Q: The target is the ribonuclease P protein component from the Microgenomates group: MLPSDRTLKATEYDKVKKLGKVYQSNSFQLLINDRKDKNLTKFGFIISNNVDKLAVHRNRVKRAMRESARQTMFSIPNGMDMIFIAKQNIVKMTTDEIMKEMKEYLLNTRFN

The starting minibinder is: NLTVPLTPEEKAIMAKALDEYPDELDIFRVKGNKLVVEDDDGKPVSKEDLKLDAKHYRKVMISNYGANSKETKIFFKLLDKLLAQQ

Predicted structure:
Amino acid sequence: MLPSDRTLKATEYDKVKKLGKVYQSNSFQLLINDRKDKNLTKFGFIISNNVDKLAVHRNRVKRAMRESARQTMFSIPNGMDMIFIAKQNIVKMTTDEIMKEMKEYLLNTRFN
Amino acid sequence: NLTVPLTPEEKAIMAKALDEYPDELDIFRVKGNKLVVEDDDGKPVSKEDLKLDAKHYRKVMISNYGANSKETKIFFKLLDKLLAQQ
Repeated sequence: MLPSDRTLKATEYDKVKKLGKVYQSNSFQLLINDRKDKNLTKFGFIISNNVDKLAVHRNRVKRAMRESARQTMFSIPNGMDMIFIAKQNIVKMTTDEIMKEMKEYLLNTRFN
Repeated sequence: NLTVPLTPEEKAIMAKALDEYPDELDIFRVKGNKLVVEDDDGKPVSKEDLKLDAKHYRKVMISNYGANSKETKIFFKLLDKLLAQQ
């Protein structure tokens, strides 16, 4: 489970959505707002009902993303707010495929 | 948008539940003194779509709080009100 001090609060999403730099992966878009501080990097996740109308399917995707962030969080620089936005093709991916893509992306991308 | 007003007690209980299970209660928000139904993008969720997931959300509450808890009873009442709107 992702710790609460690593989780974006609902009130924090709008700033990242408005100001964040956009990064692309195959199954998700990533928005990053550099807070320019030394505080812990925090994570948020958006799986729209347009991606999948069934909550059980969206919950599986969100749990896979959250666990991937938990597994990589100590390898990611501090000072950022990150939102992962699911693309439509994510619903056809297994949990393991989603996690592999996300962890590889987070560990191999330079965030400046 | 589907909304239902909250008493102060209901607001406190729902705000805590949404904070504890944000993935499982993913379309419910406390905004002001109302429970609001919208997706992660802030888009409205139709009554038809809420109806598709109603059994799932009831199961979430039973599994995490028990069938007879104040949290479950309040959520069920609020969900029934949301589904009864025209």

A: All structures and outcomes here are computed predictions, with no experimental confirmation.

Q: Is D to N at binder position 53 an improvement over the starting sequence?

A: Yes, a large predicted improvement. In helix 2, D53 rests against target L54 and A55, hydrogen-bonds to A55's backbone and forms a salt bridge with R58. N53 trades that bridge for a bond to the target's K53 backbone. An amide can donate hydrogen bonds, which may suit this stretch of backbone. This candidate becomes the parent sequence.

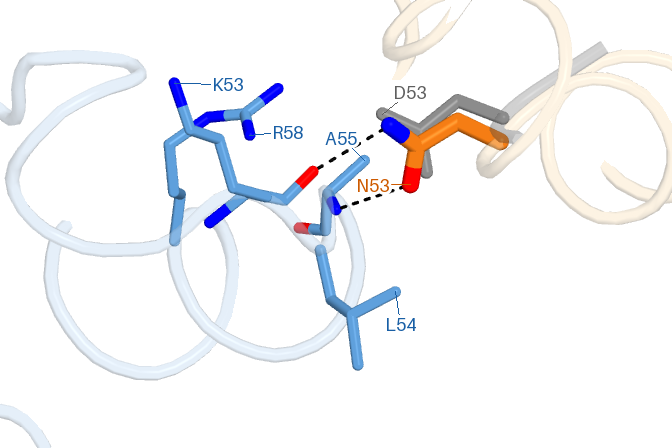
D to N at position 53 (old side chain gray, new orange), with target K53, L54, A55 and R58 in blue. In every panel, a dashed line is a polar contact in that particular model; the text counts only contacts that most of the models share.

Q: True or false: with D to N at position 26 and I to F at 27, the binder falls behind the parent sequence.

A: True, it is predicted to bind far less well. In the parent's loop, D26 pairs with target R58, which I27 only grazes. The candidate cannot be placed reliably, and either lost charge or added bulk could be responsible.

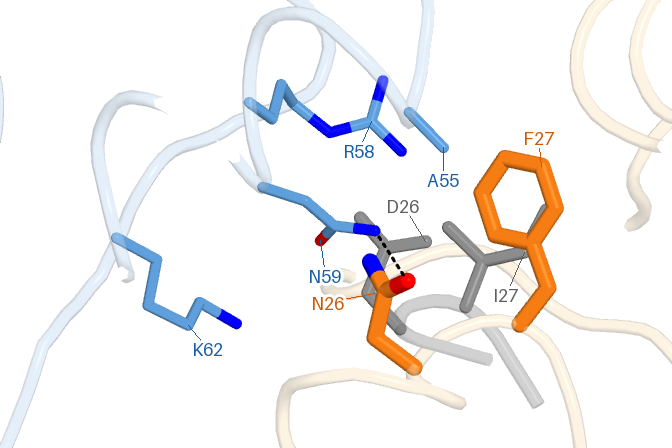
D to N at position 26 and I to F at 27, with target A55, R58, N59 and K62.

Q: Would L to V at position 18 tighten or loosen the grip?

A: Loosen it greatly, in the prediction. Neither residue makes steady target contact from helix 1, yet the binder shifts, and its D40 loses a bond to target I47's backbone. Leucine may support the binder's own fold.

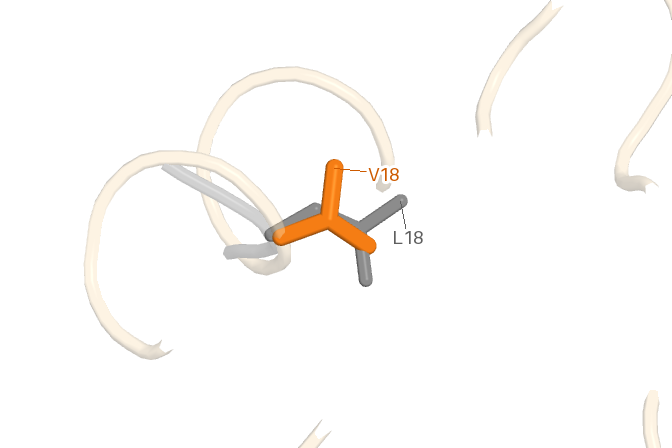
L to V at position 18, with the old binder laid onto the new pose.

Q: How does D to V at position 40, with Y to Q at 57, compare with the parent sequence?

A: It is expected to underperform badly. In its loop, V40 still touches target I46 but lacks aspartate's bond to I47 and salt bridge with K62. In helix 2, Q57 loses tyrosine's contacts with target A55 and R58. Either mutation could explain the drop.

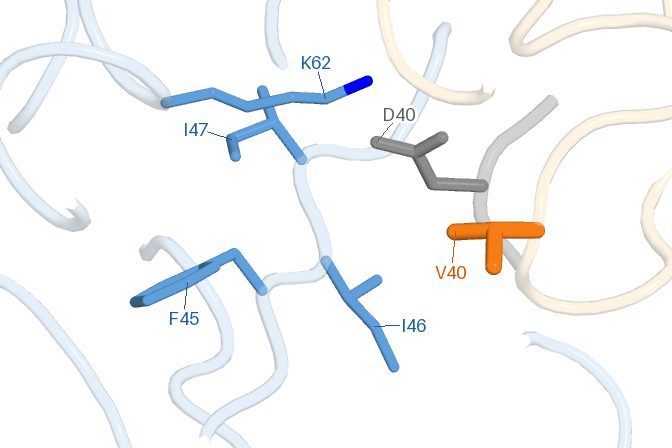
D to V at position 40, with target F45, I46, I47 and K62.

Q: What would you anticipate from D to W at position 23 and E to R at 24?

A: A steep decline in predicted binding. The parent's loop residue D23 lies against target K62 and pairs with R66, while E24 brushes target N59. No dependable pose emerges, plausibly because this basic patch disfavors swapping acids for bulk and positive charge.

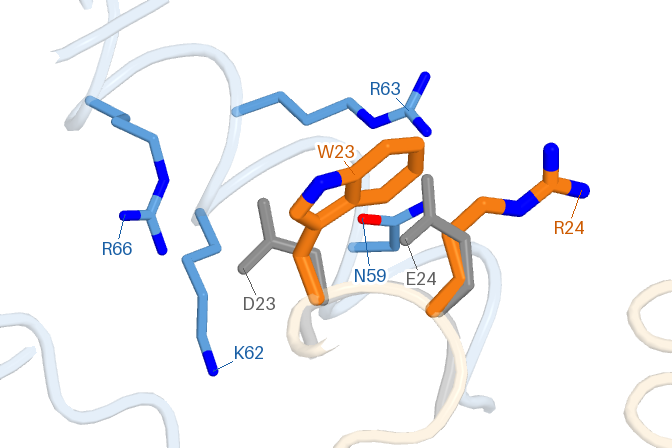
D to W at position 23 and E to R at 24, overlaid on the parent's pose, with target N59, K62, R63 and R66.

Q: Is P to V at position 22 an improvement?

A: No, it is predicted to be on par. The binder's loop proline has no steady target contact, and valine only skims target K62 and R66. The parent sequence keeps proline.

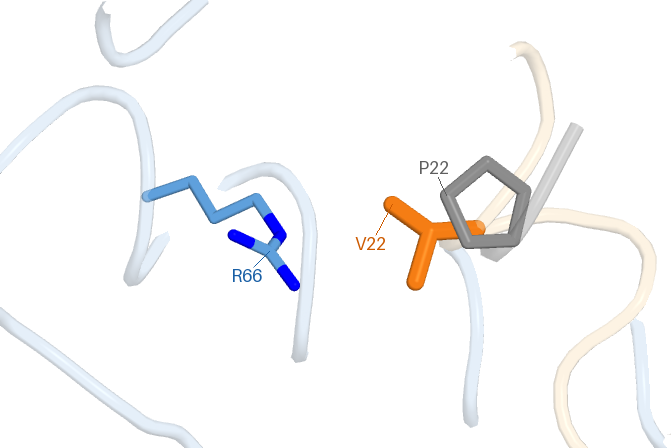
P to V at position 22, with target R66.

Q: True or false: with N to Q at position 53, the binder no longer binds as well.

A: True, modelled binding is far weaker. Binder N53 bonds to the backbone of target K53 and A55, whereas the glutamine candidate has no reliable pose. Its extra methylene may carry the amide past those partners.

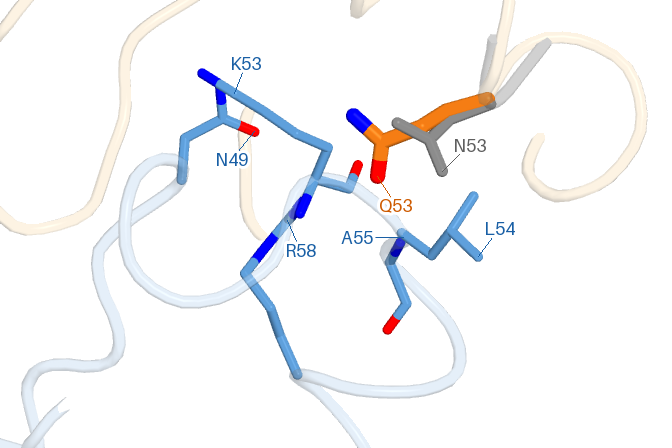
N to Q at position 53, overlaid on the parent's pose, with target K53, L54 and A55.

Q: Would D to E at position 39 tighten or loosen the grip?

A: Loosen it, according to the prediction. In the binder's loop, D39 bonds to target S48 and N49's backbone. E39 holds N49 but loses S48, and neighboring binder D40 loses target I46 and I47. The longer side chain may displace the loop.

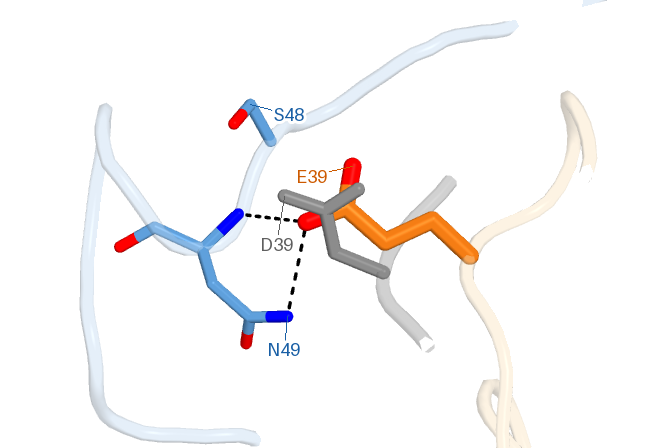
D to E at position 39, with target S48 and N49.

Q: How does D to L at position 40 measure up against the parent sequence?

A: It is expected to fall far short. Leucine's side chain cannot reproduce D40's polar bonds to target I47 and K62, which may be why its placement is uncertain.

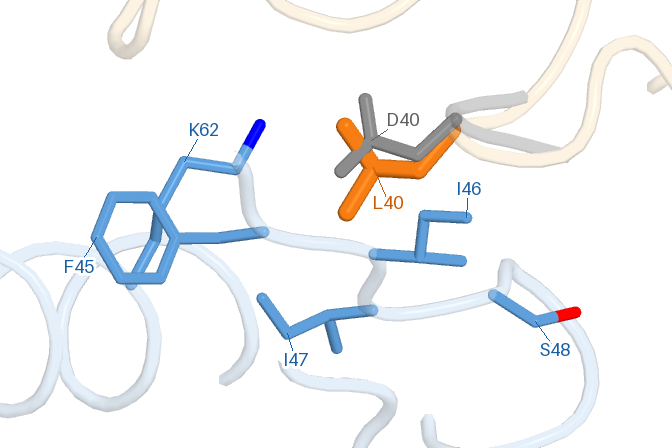
D to L at position 40, overlaid on the parent's pose, with target I46, I47 and K62.

Q: What would you expect from L to F at position 52?

A: A large computed decline. From helix 2, L52 nestles against target K53 and L54, while F52 keeps only L54. Binder D39 also loses its bonds to target S48 and N49, suggesting that the ring disturbs the wider fit.

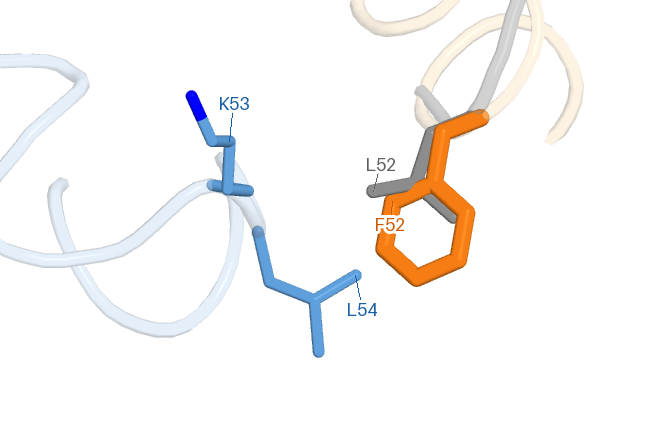
L to F at position 52, with target K53 and L54.

Q: Is D to K at position 26, with V to T at 45, an improvement?

A: No, it is a big predicted step backward. In the parent's loops, D26 pairs with target R58 and V45 leans on target N49. Lysine could repel R58, but with two mutations and no trustworthy pose, the cause stays open.

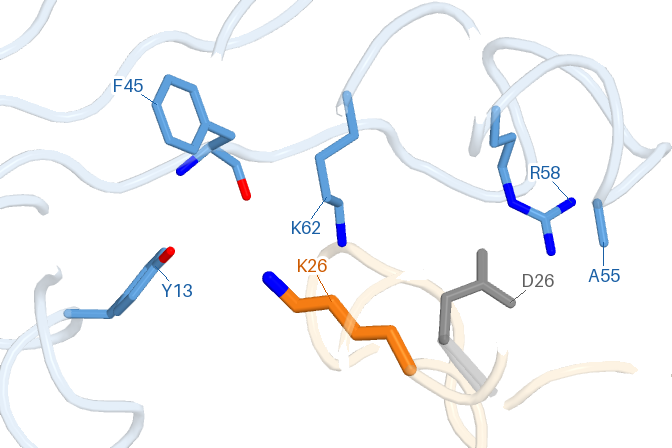
D to K at position 26, overlaid on the parent's pose, with target A55, R58 and K62.

Q: True or false: D to N at position 40, with Y to E at 57, weakens binding.

A: True, and the predicted loss is large. Binder N40 stays against target I46 and bonds to F45's backbone, but gives up I47 and K62. Binder E57 loses tyrosine's hold on target A55 and R58. The two effects cannot be separated.

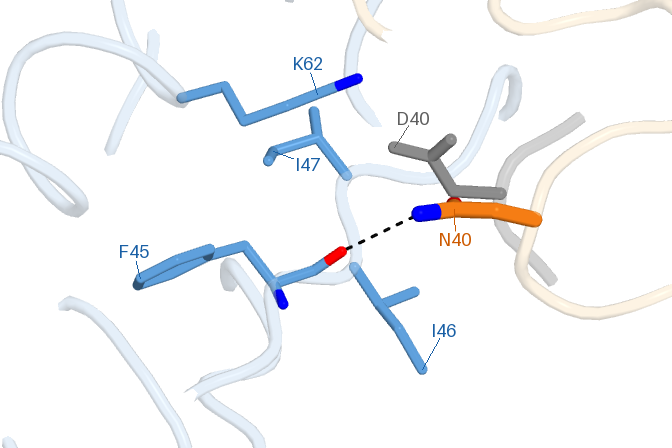
D to N at position 40, with target F45, I46, I47 and K62.

Q: Would A to I at position 17, with H to Q at 56, tighten or loosen the grip?

A: Loosen it sharply, as modelled. The parent's A17, in helix 1, has no steady target contact, while H56, in helix 2, covers target A55 and V56. The candidate's pose is unreliable; internal crowding or loss of the ring might contribute.

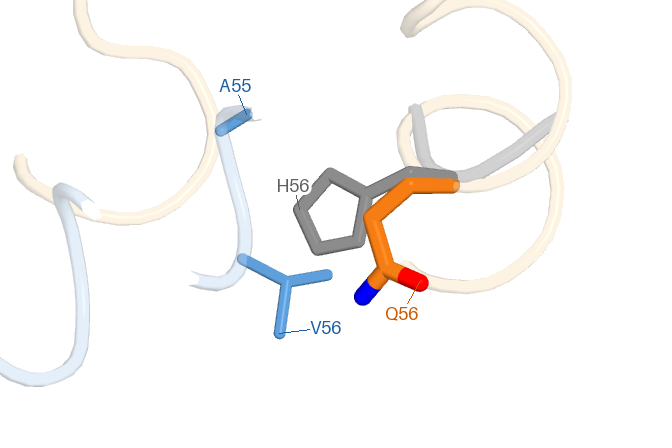
H to Q at position 56, overlaid on the parent's pose, with target A55 and V56.

Q: Evaluate D to Q at position 40, with H to F at 56, against the parent sequence.

A: It is predicted to outperform the parent sequence, and replaces it. Binder Q40 retains target I46 and I47, swaps the K62 salt bridge for a hydrogen bond, and adds bonds with K17 and F45's backbone. Binder F56 covers target A55 and V56 and also reaches N59. A longer polar side chain and a more hydrophobic ring may both help, though neither is isolated.

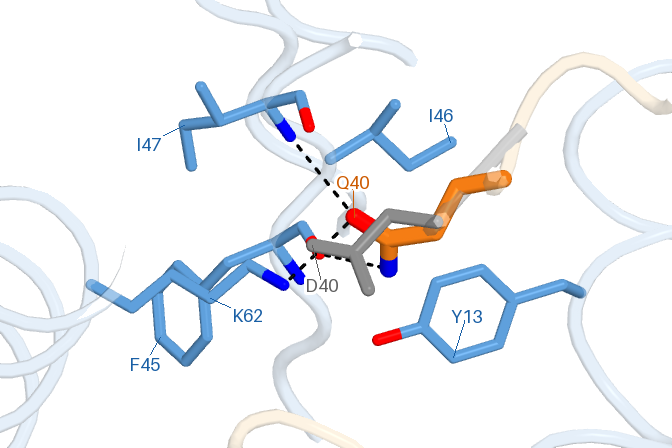
D to Q at position 40, with target Y13, F45, I46, I47 and K62.

Q: What would you anticipate from Q to D at position 40 and N to E at 53?

A: A severe predicted decline. Both parent amides bond to target backbone, Q40 at F45 and I47, and N53 at K53 and A55. With acids there, no convincing pose appears, perhaps because carboxylates cannot donate hydrogen bonds.

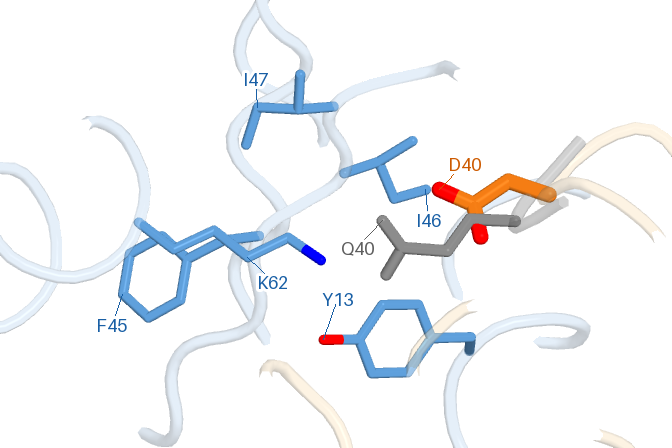
Q to D at position 40, overlaid on the parent's pose, with target F45, I46, I47 and K62.

Q: Is P to V at position 22, with D to L at 41, an improvement?

A: Yes, a predicted improvement, and both are kept. Where binder P22 grazes target L8, V22 sits against A10 and Y13. Binder loop position 41 exchanges a hydrogen bond to target S48 for packing against I46, although binder Q40 loses its bond to target I47. Added hydrophobic contact may explain the gain. Valine alone is neutral in an earlier parent, but its contacts differ here, so leucine cannot take sole credit.

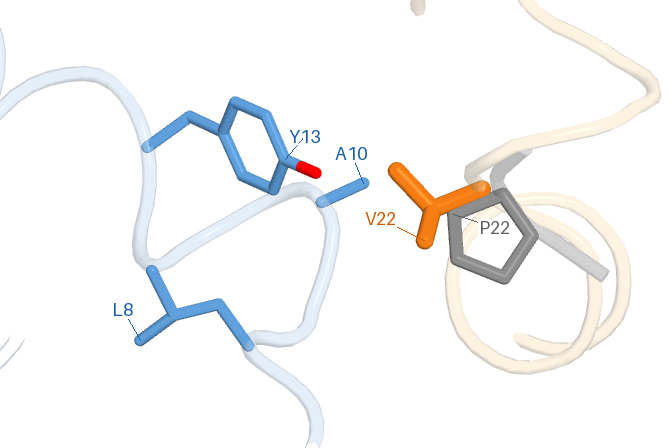
P to V at position 22, with target L8, A10 and Y13.

Q: Which candidate is best overall?

A: This last one, carrying V22, Q40, L41, N53 and F56. Its interface is confidently modelled, and it is predicted to bind far better than the start: NLTVPLTPEEKAIMAKALDEYVDELDIFRVKGNKLVVEDQLGKPVSKEDLKLNAKFYRKVMISNYGANSKETKIFFKLLDKLLAQQ

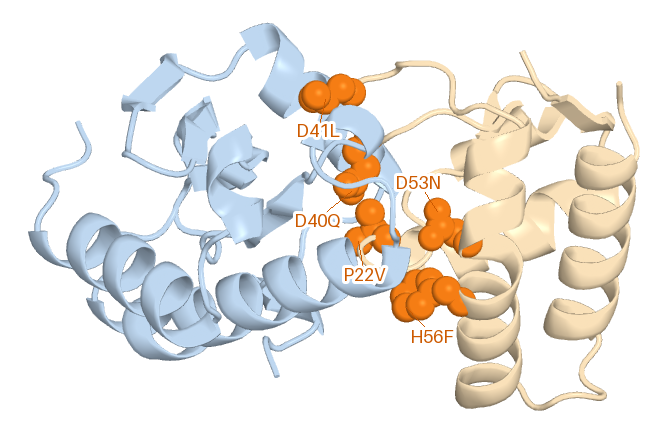
The final complex, with the target pale blue, the binder pale orange and side chains that differ from the start as orange spheres.

Q: What does this target want from a binder?

A: The predictions favor asparagine at binder position 53, the clearest single gain, bonding to the backbone of target K53 and A55. Around it, they favor leucine at 52, a ring at 56 and tyrosine at 57. In the binder's loops, they favor acids at 23, 24 and 26 facing target R58, K62 and R66, a short aspartate at 39, glutamine at 40, and hydrophobic side chains at 22 and 41 against target A10, Y13 and I46. Many of these preferences rest on paired mutations and are correspondingly less certain.

The predictions argue against lengthening binder residues 39 or 53, enlarging 52, making 40 hydrophobic, putting positive charge in the acidic loop, or shrinking L18, even though it makes no steady contact with the target.